# Reading an antibody interface on a KEOPS subunit

A glutamate sits midway along an exposed strand of this target, its negative charge flanked by leucine, phenylalanine and tyrosine. The protein is a subunit of the KEOPS complex from archaea of the TACK group, and the sequence may cover just one domain of it.

Target: MEKVEVKILVKTEDPKIVDTLFKAIKPDNVNIPEEISLEFYRENNELTFAVSTEKDIETLISTLREGLDYIGLCLQVLMVNGDEENTN

Starting antibody Fv: VH: QVQLVESGPEMRKPGESLKISCKTSGYDFENNWIAWVRQLPGKGLQWMGIIQIYLDRTRYHPSVQGHVTMSTDSSLTTAYLQWSSLKASDTGIYYCARRRPSSEYNYFLDSWGQGTLVTVSS VL: DIQLTQSPDSLAVSLGERATINCKSSQSLYSSSSKKNYLAWYQHKSGQPPKLLFFWASSRASGVSDRFSGSGSGTDFTLTIDNLQAEDVALYYCQHQDHWSGNFGQGTKLEIK

The binder has a heavy chain (HC) and a light chain (LC), and numbering runs sequentially along each chain. All structures and binding outcomes here come from computation, and none has been measured.

The glutamate is target E39, on the strand running from S37 to R42. Neighboring target strands carry E5, K7 and A50 to S52, while a helix presents F22 and K23, followed by loop residues from I25 to I36. Each round mutates the best design so far, called the reference, and is judged against it.

## Round 1: LC H99->N

LC H99, in CDR-L3, lies against target S37, L38 and E39, hydrogen bonding to E39 and the L38 backbone. Replacing it with asparagine is computed to be unfavorable, and no reliable pose emerges. Asparagine can still hydrogen bond, but it probably lacks the reach and ring surface that fit histidine to this strand.

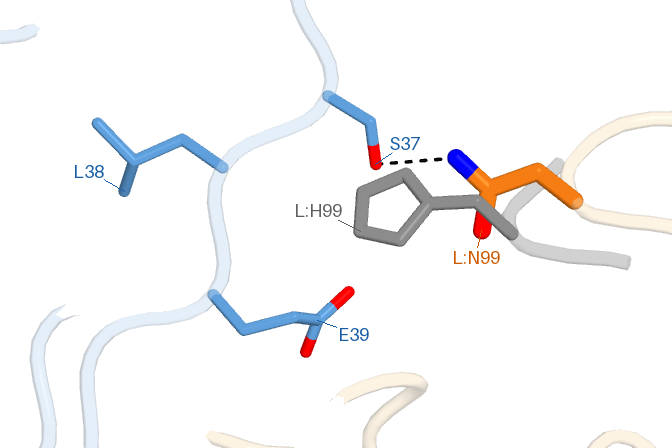
LC H99->N beside target S37, L38 and E39, with the old side chain gray, the new one orange and target residues blue. Each close-up shows one of several predicted models, with close polar atoms joined by dashes; only those that persist from model to model count as bonds in the text.

## Round 2: HC Y105->K

HC Y105, in CDR-H3, rests against target E5. Lysine here brings a predicted loss and leaves the binding mode uncertain. A positive charge near a glutamate looks attractive on paper, but it apparently cannot replace an aromatic ring.

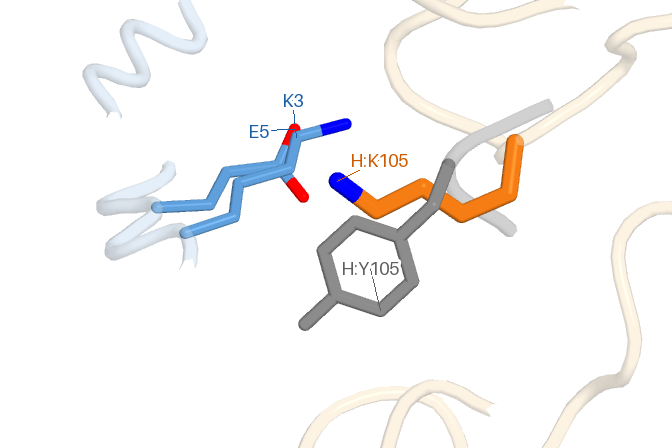
HC Y105->K near target K3 and E5, with the variant laid onto the earlier pose.

## Round 3: HC Y54->L

HC Y54, in CDR-H2, hydrogen bonds to the backbone of target F22 and I25 and touches F22, K26 and F40. With leucine, predicted binding is essentially unchanged. The new side chain nestles against target F22, I25 and F40 without the hydrogen bonds, and HC S103 loses its bond to target K7. Hydrophobic contact may compensate for the polar losses.

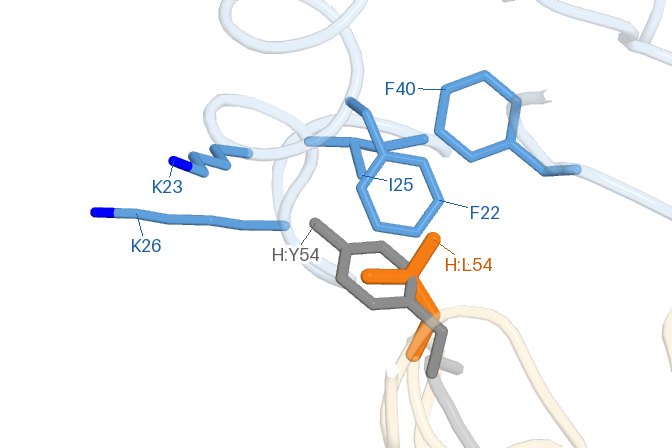
HC Y54->L among target F22, K23, I25, K26 and F40.

## Round 4: HC S102->Q

HC S102, in CDR-H3, only grazes target Y41. Glutamine is computed to be neutral. It leans on target E39 and forms backbone hydrogen bonds with E39 and Y41, but the HC S103 bond to target K7 and the HC Y105 contact with target E5 disappear. The loop seems to trade one grip for another.

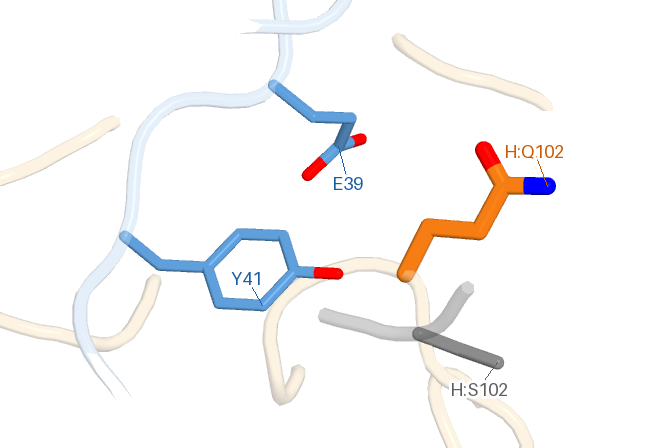
HC S102->Q beside target E39 and Y41.

## Round 5: LC H99->Y

This mutation puts a larger ring in place of the histidine that meets target S37, L38 and E39. The result is a predicted loss, with no dependable placement of the antibody. Since asparagine also falls short, the position probably depends on histidine's particular size and arrangement of nitrogens.

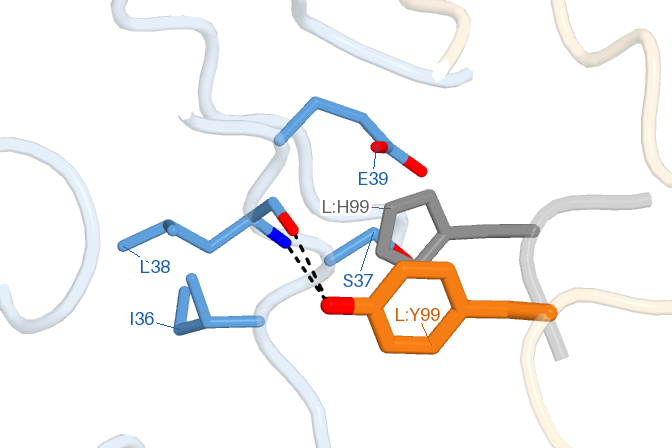
LC H99->Y beside target I36, S37, L38 and E39.

## Round 6: HC N31->F

HC N31, in CDR-H1, sits against target Y41 and R42 and hydrogen bonds to the R42 backbone. Phenylalanine is computed to be unfavorable, and the complex has no well-defined pose. Although target aromatics lie nearby, a phenyl ring cannot replace the amide's hydrogen bond and may crowd the strand.

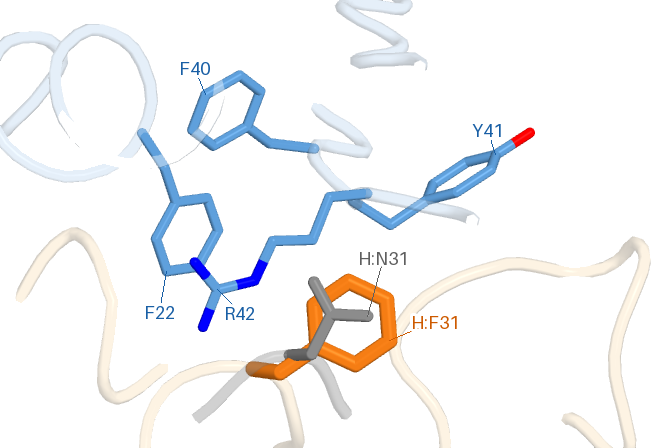
HC N31->F near target F22, F40, Y41 and R42.

## Round 7: HC D28->Q

HC D28, also in CDR-H1, forms a salt bridge with target R42. A predicted loss follows the change to glutamine, and the pose becomes uncertain. The simplest inference is that a neutral amide is a poor substitute for a carboxylate opposite arginine.

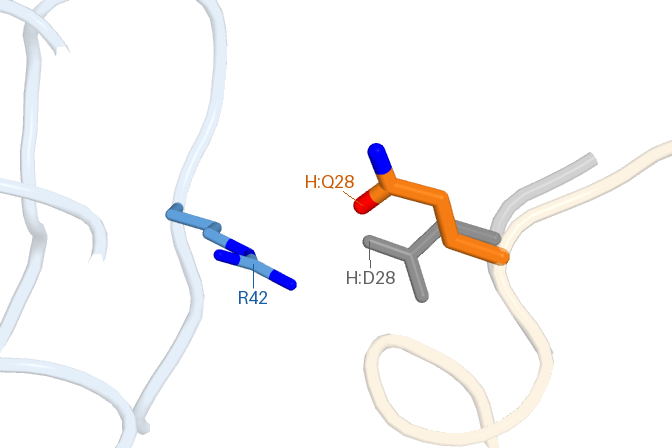
HC D28->Q opposite target R42.

## Round 8: HC N31->W

Tryptophan now replaces the asparagine that contacts target Y41 and R42. It is computed to be unfavorable and yields no trustworthy structure. Unlike phenylalanine it can donate a hydrogen bond, so bulk or geometry is the likelier problem common to both.

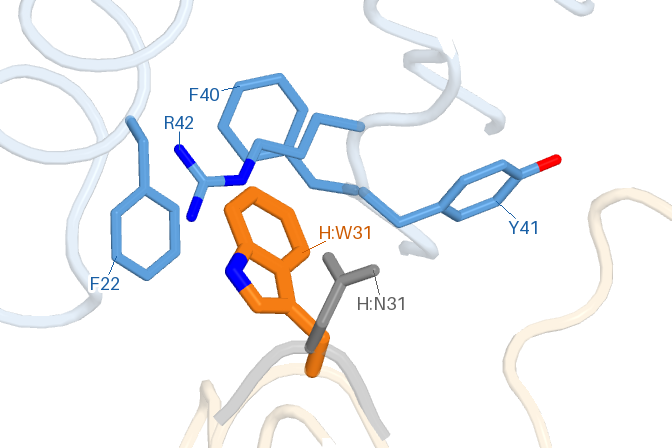
HC N31->W near target F22, F40, Y41 and R42.

## Round 9: HC R99->Y

HC R99, in CDR-H3, makes a salt bridge with target E39. Tyrosine gives a predicted loss, and no convincing pose is found. The mutation removes the glutamate's charged partner and substitutes a rigid ring, either of which could be costly.

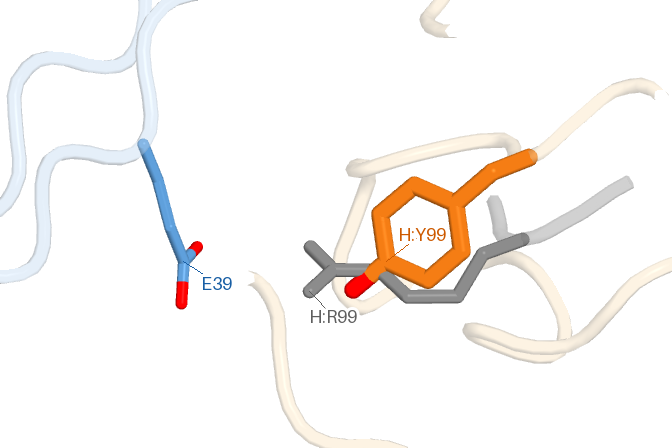
HC R99->Y opposite target E39.

## Round 10: HC E30->D + HC Y54->H

HC E30, in CDR-H1, only brushes target F22, while HC Y54 contacts target F22, K26 and F40 and bonds to the F22 and I25 backbone. Together the mutations produce a large predicted gain, and this design becomes the reference.

HC D30 remains marginal to the interface. HC H54 keeps the backbone bonds and the contacts with target F22 and F40, while neighboring HC L55 now reaches target K26 and F40. HC W33 loses touch with target E39, and HC S103 with target K7. The smaller ring may let CDR-H2 settle closer, but neither mutation is tested alone, so the credit belongs to the pair.

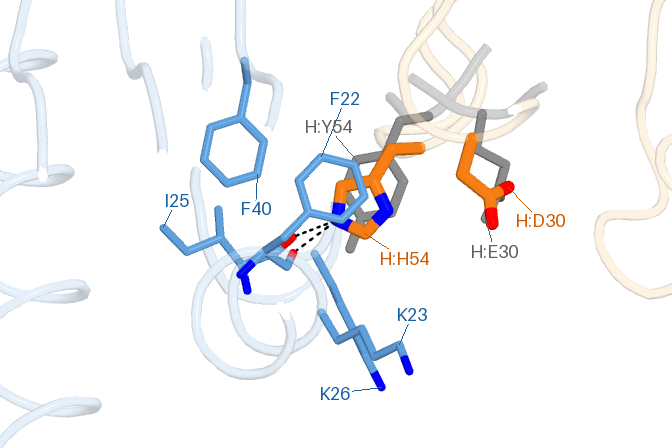
HC E30->D + HC Y54->H near target F22, K23, I25, K26 and F40.

## Round 11: HC E104->S + LC H99->N

HC E104, in CDR-H3, has no stable target contact, whereas LC H99 engages target S37, L38 and E39. The combination is computed to be unfavorable. HC S104 makes no lasting contact either, and LC N99 touches only target S37, without hydrogen bonds. Round 1 makes the asparagine the likelier cause, though the serine's effect remains unknown.

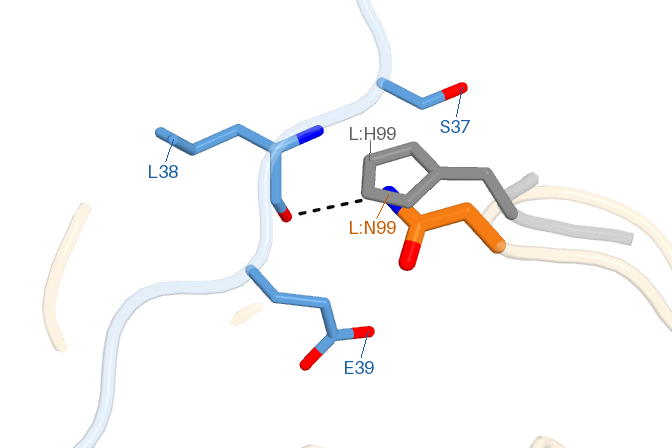
LC H99->N beside target S37, L38 and E39.

## Round 12: HC H54->W

HC H54 bonds to the backbone of target F22 and I25 and rests on F22 and F40. Tryptophan brings neither a predicted gain nor a loss. It preserves these interactions and extends to target K23 and K26. Its ring NH presumably serves as histidine's does, and the extra surface adds no evident benefit.

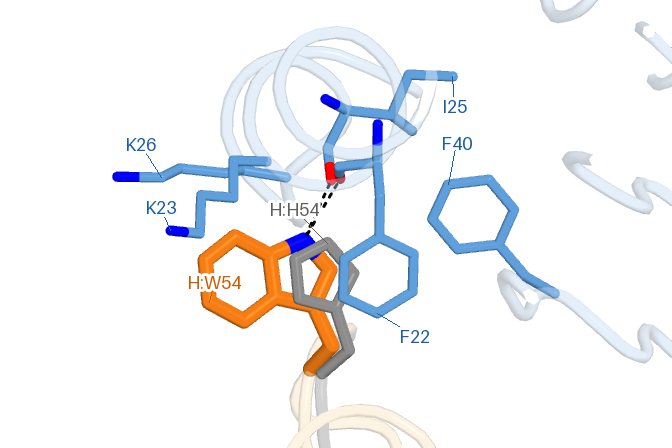
HC H54->W among target F22, K23, I25, K26 and F40.

## Round 13: HC R99->K

Lysine takes the place of the arginine paired with target E39. This conservative mutation is computed to be unfavorable. The salt bridge survives, so the contacts alone do not explain the result. Arginine's flat guanidinium group may offer a hydrogen-bond geometry that neither lysine nor tyrosine reproduces.

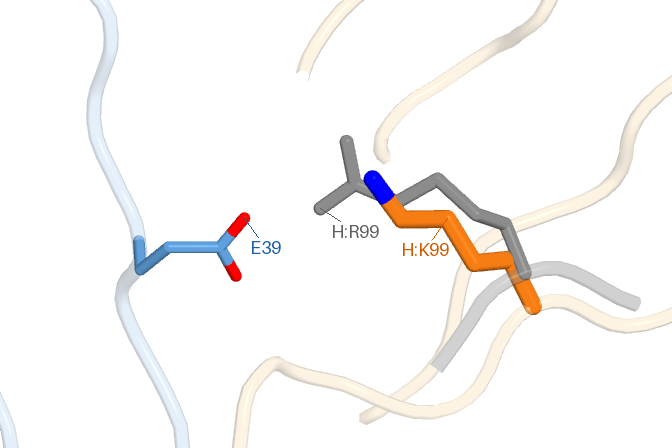
HC R99->K opposite target E39.

## Round 14: HC H54->F

Phenylalanine replaces the histidine that touches target F22 and F40 and bonds to the F22 and I25 backbone. The predicted loss is large, and the pose is no longer reliable. Tyrosine, histidine and tryptophan can all donate a hydrogen bond, which phenylalanine cannot. Neither can leucine, however, and it matches tyrosine in the starting design. Perhaps a rigid ring here needs a donor, whereas a smaller aliphatic side chain can fit in another way.

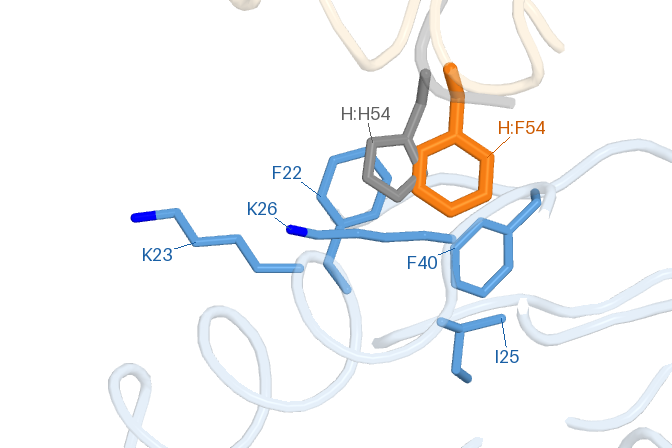
HC H54->F among target F22, K23, I25, K26 and F40.

## Round 15: HC Y105->F

In the current reference, HC Y105 no longer holds a consistent target contact. Removing its hydroxyl is computed to be favorable, and the variant becomes the reference.

HC F105 lies across the target sheet, touching E5, S37, E39, A50, V51 and S52. HC S103 contacts target K7 and regains its backbone hydrogen bond there, and LC W100 bonds to the target E34 backbone. A nonpolar ring probably seats where a hydroxyl, or the lysine of round 2, would be awkward to bury.

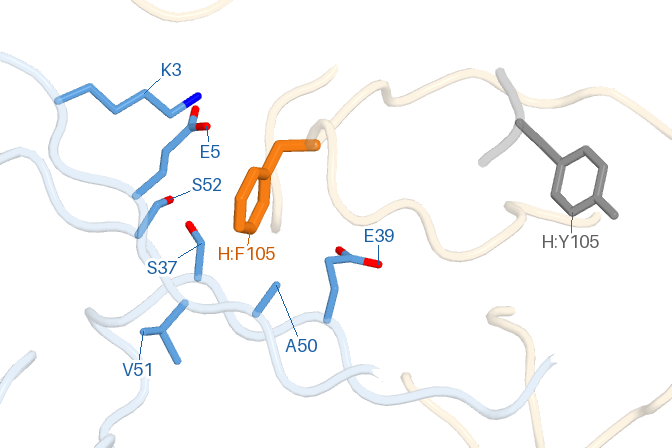
HC Y105->F near target K3, E5, S37, E39 and A50 to S52, with the old binder laid onto the new pose.

## Round 16: HC Y107->S

HC Y107, in CDR-H3, makes only glancing contact with target S37 and E39. Serine delivers a predicted gain and is carried into the reference.

HC S107 itself has no persistent target contact. Elsewhere, HC R59 bonds to the target E34 backbone as LC W100 lets go of it, LC H99 gains contact with target E39, and HC S103 no longer presses against target K7. The benefit is probably indirect, with the smaller side chain leaving its neighbors room to settle.

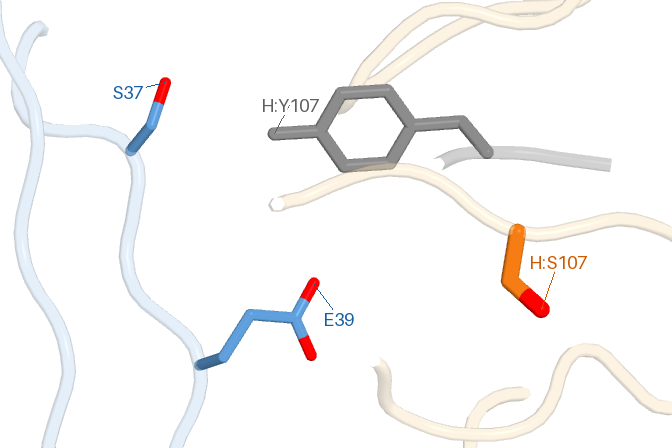
HC Y107->S near target S37 and E39.

## Round 17: LC W100->K

LC W100, in CDR-L3, now just skims target E34. Lysine leaves predicted binding about level, so tryptophan stays. LC K100 forms no stable contact, even with that glutamate nearby. HC R59 gains contact with target E34, while HC L55 loses target K26 and LC H99 loses its interactions with target L38. These shifts may roughly cancel.

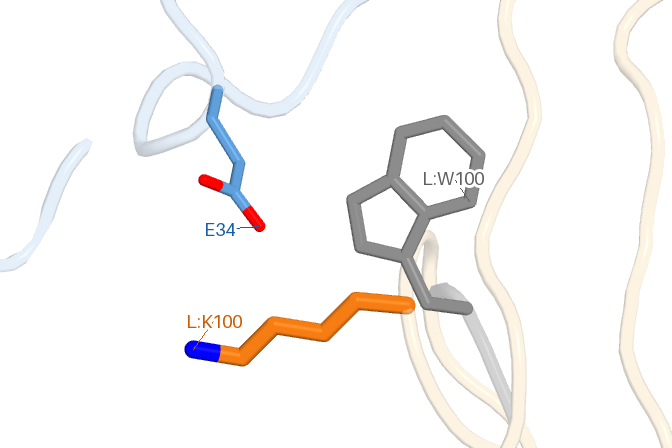
LC W100->K near target E34.

## The resulting design

The best design is the round 16 reference, carrying HC E30->D + HC Y54->H + HC Y105->F + HC Y107->S. It shows a large predicted gain over the start, and its interface is modelled with confidence.

Final Fv: VH: QVQLVESGPEMRKPGESLKISCKTSGYDFDNNWIAWVRQLPGKGLQWMGIIQIHLDRTRYHPSVQGHVTMSTDSSLTTAYLQWSSLKASDTGIYYCARRRPSSEFNSFLDSWGQGTLVTVSS VL: DIQLTQSPDSLAVSLGERATINCKSSQSLYSSSSKKNYLAWYQHKSGQPPKLLFFWASSRASGVSDRFSGSGSGTDFTLTIDNLQAEDVALYYCQHQDHWSGNFGQGTKLEIK

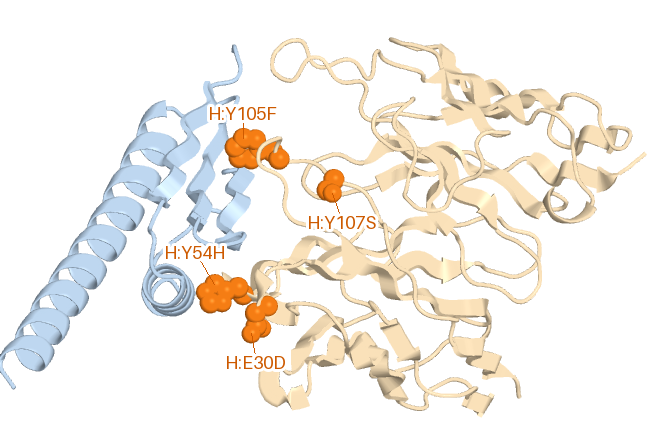
The whole final complex, with the target pale blue, the binder pale orange and side chains that differ from the start as orange spheres.

## What this target wants

Along the target strand from S37 to R42, the predictions favor precisely matched polar partners: HC R99 for E39, HC D28 for R42, a compact HC N31 at the R42 backbone, and LC H99 against S37 to E39. HC Q52, R57 and R59 add bonds to the target backbone at L38, I36 and E34, though their importance is untested.

Around target F22, I25 and F40, the predictions favor a ring with a hydrogen-bond donor at HC 54, with hydrophobic HC L55 alongside. Histidine, in the company of HC D30, does well, and tryptophan does about equally. On the sheet around target A50 to S52, they favor a nonpolar phenyl ring at HC 105, with a small residue at HC 107.

The predictions argue against large aromatics at HC 31, neutralizing HC D28, replacing LC H99, phenylalanine at HC 54 and lysine at HC 105. Even keeping the charge is not enough at HC 99, where the modelled partner of choice for target E39 remains arginine.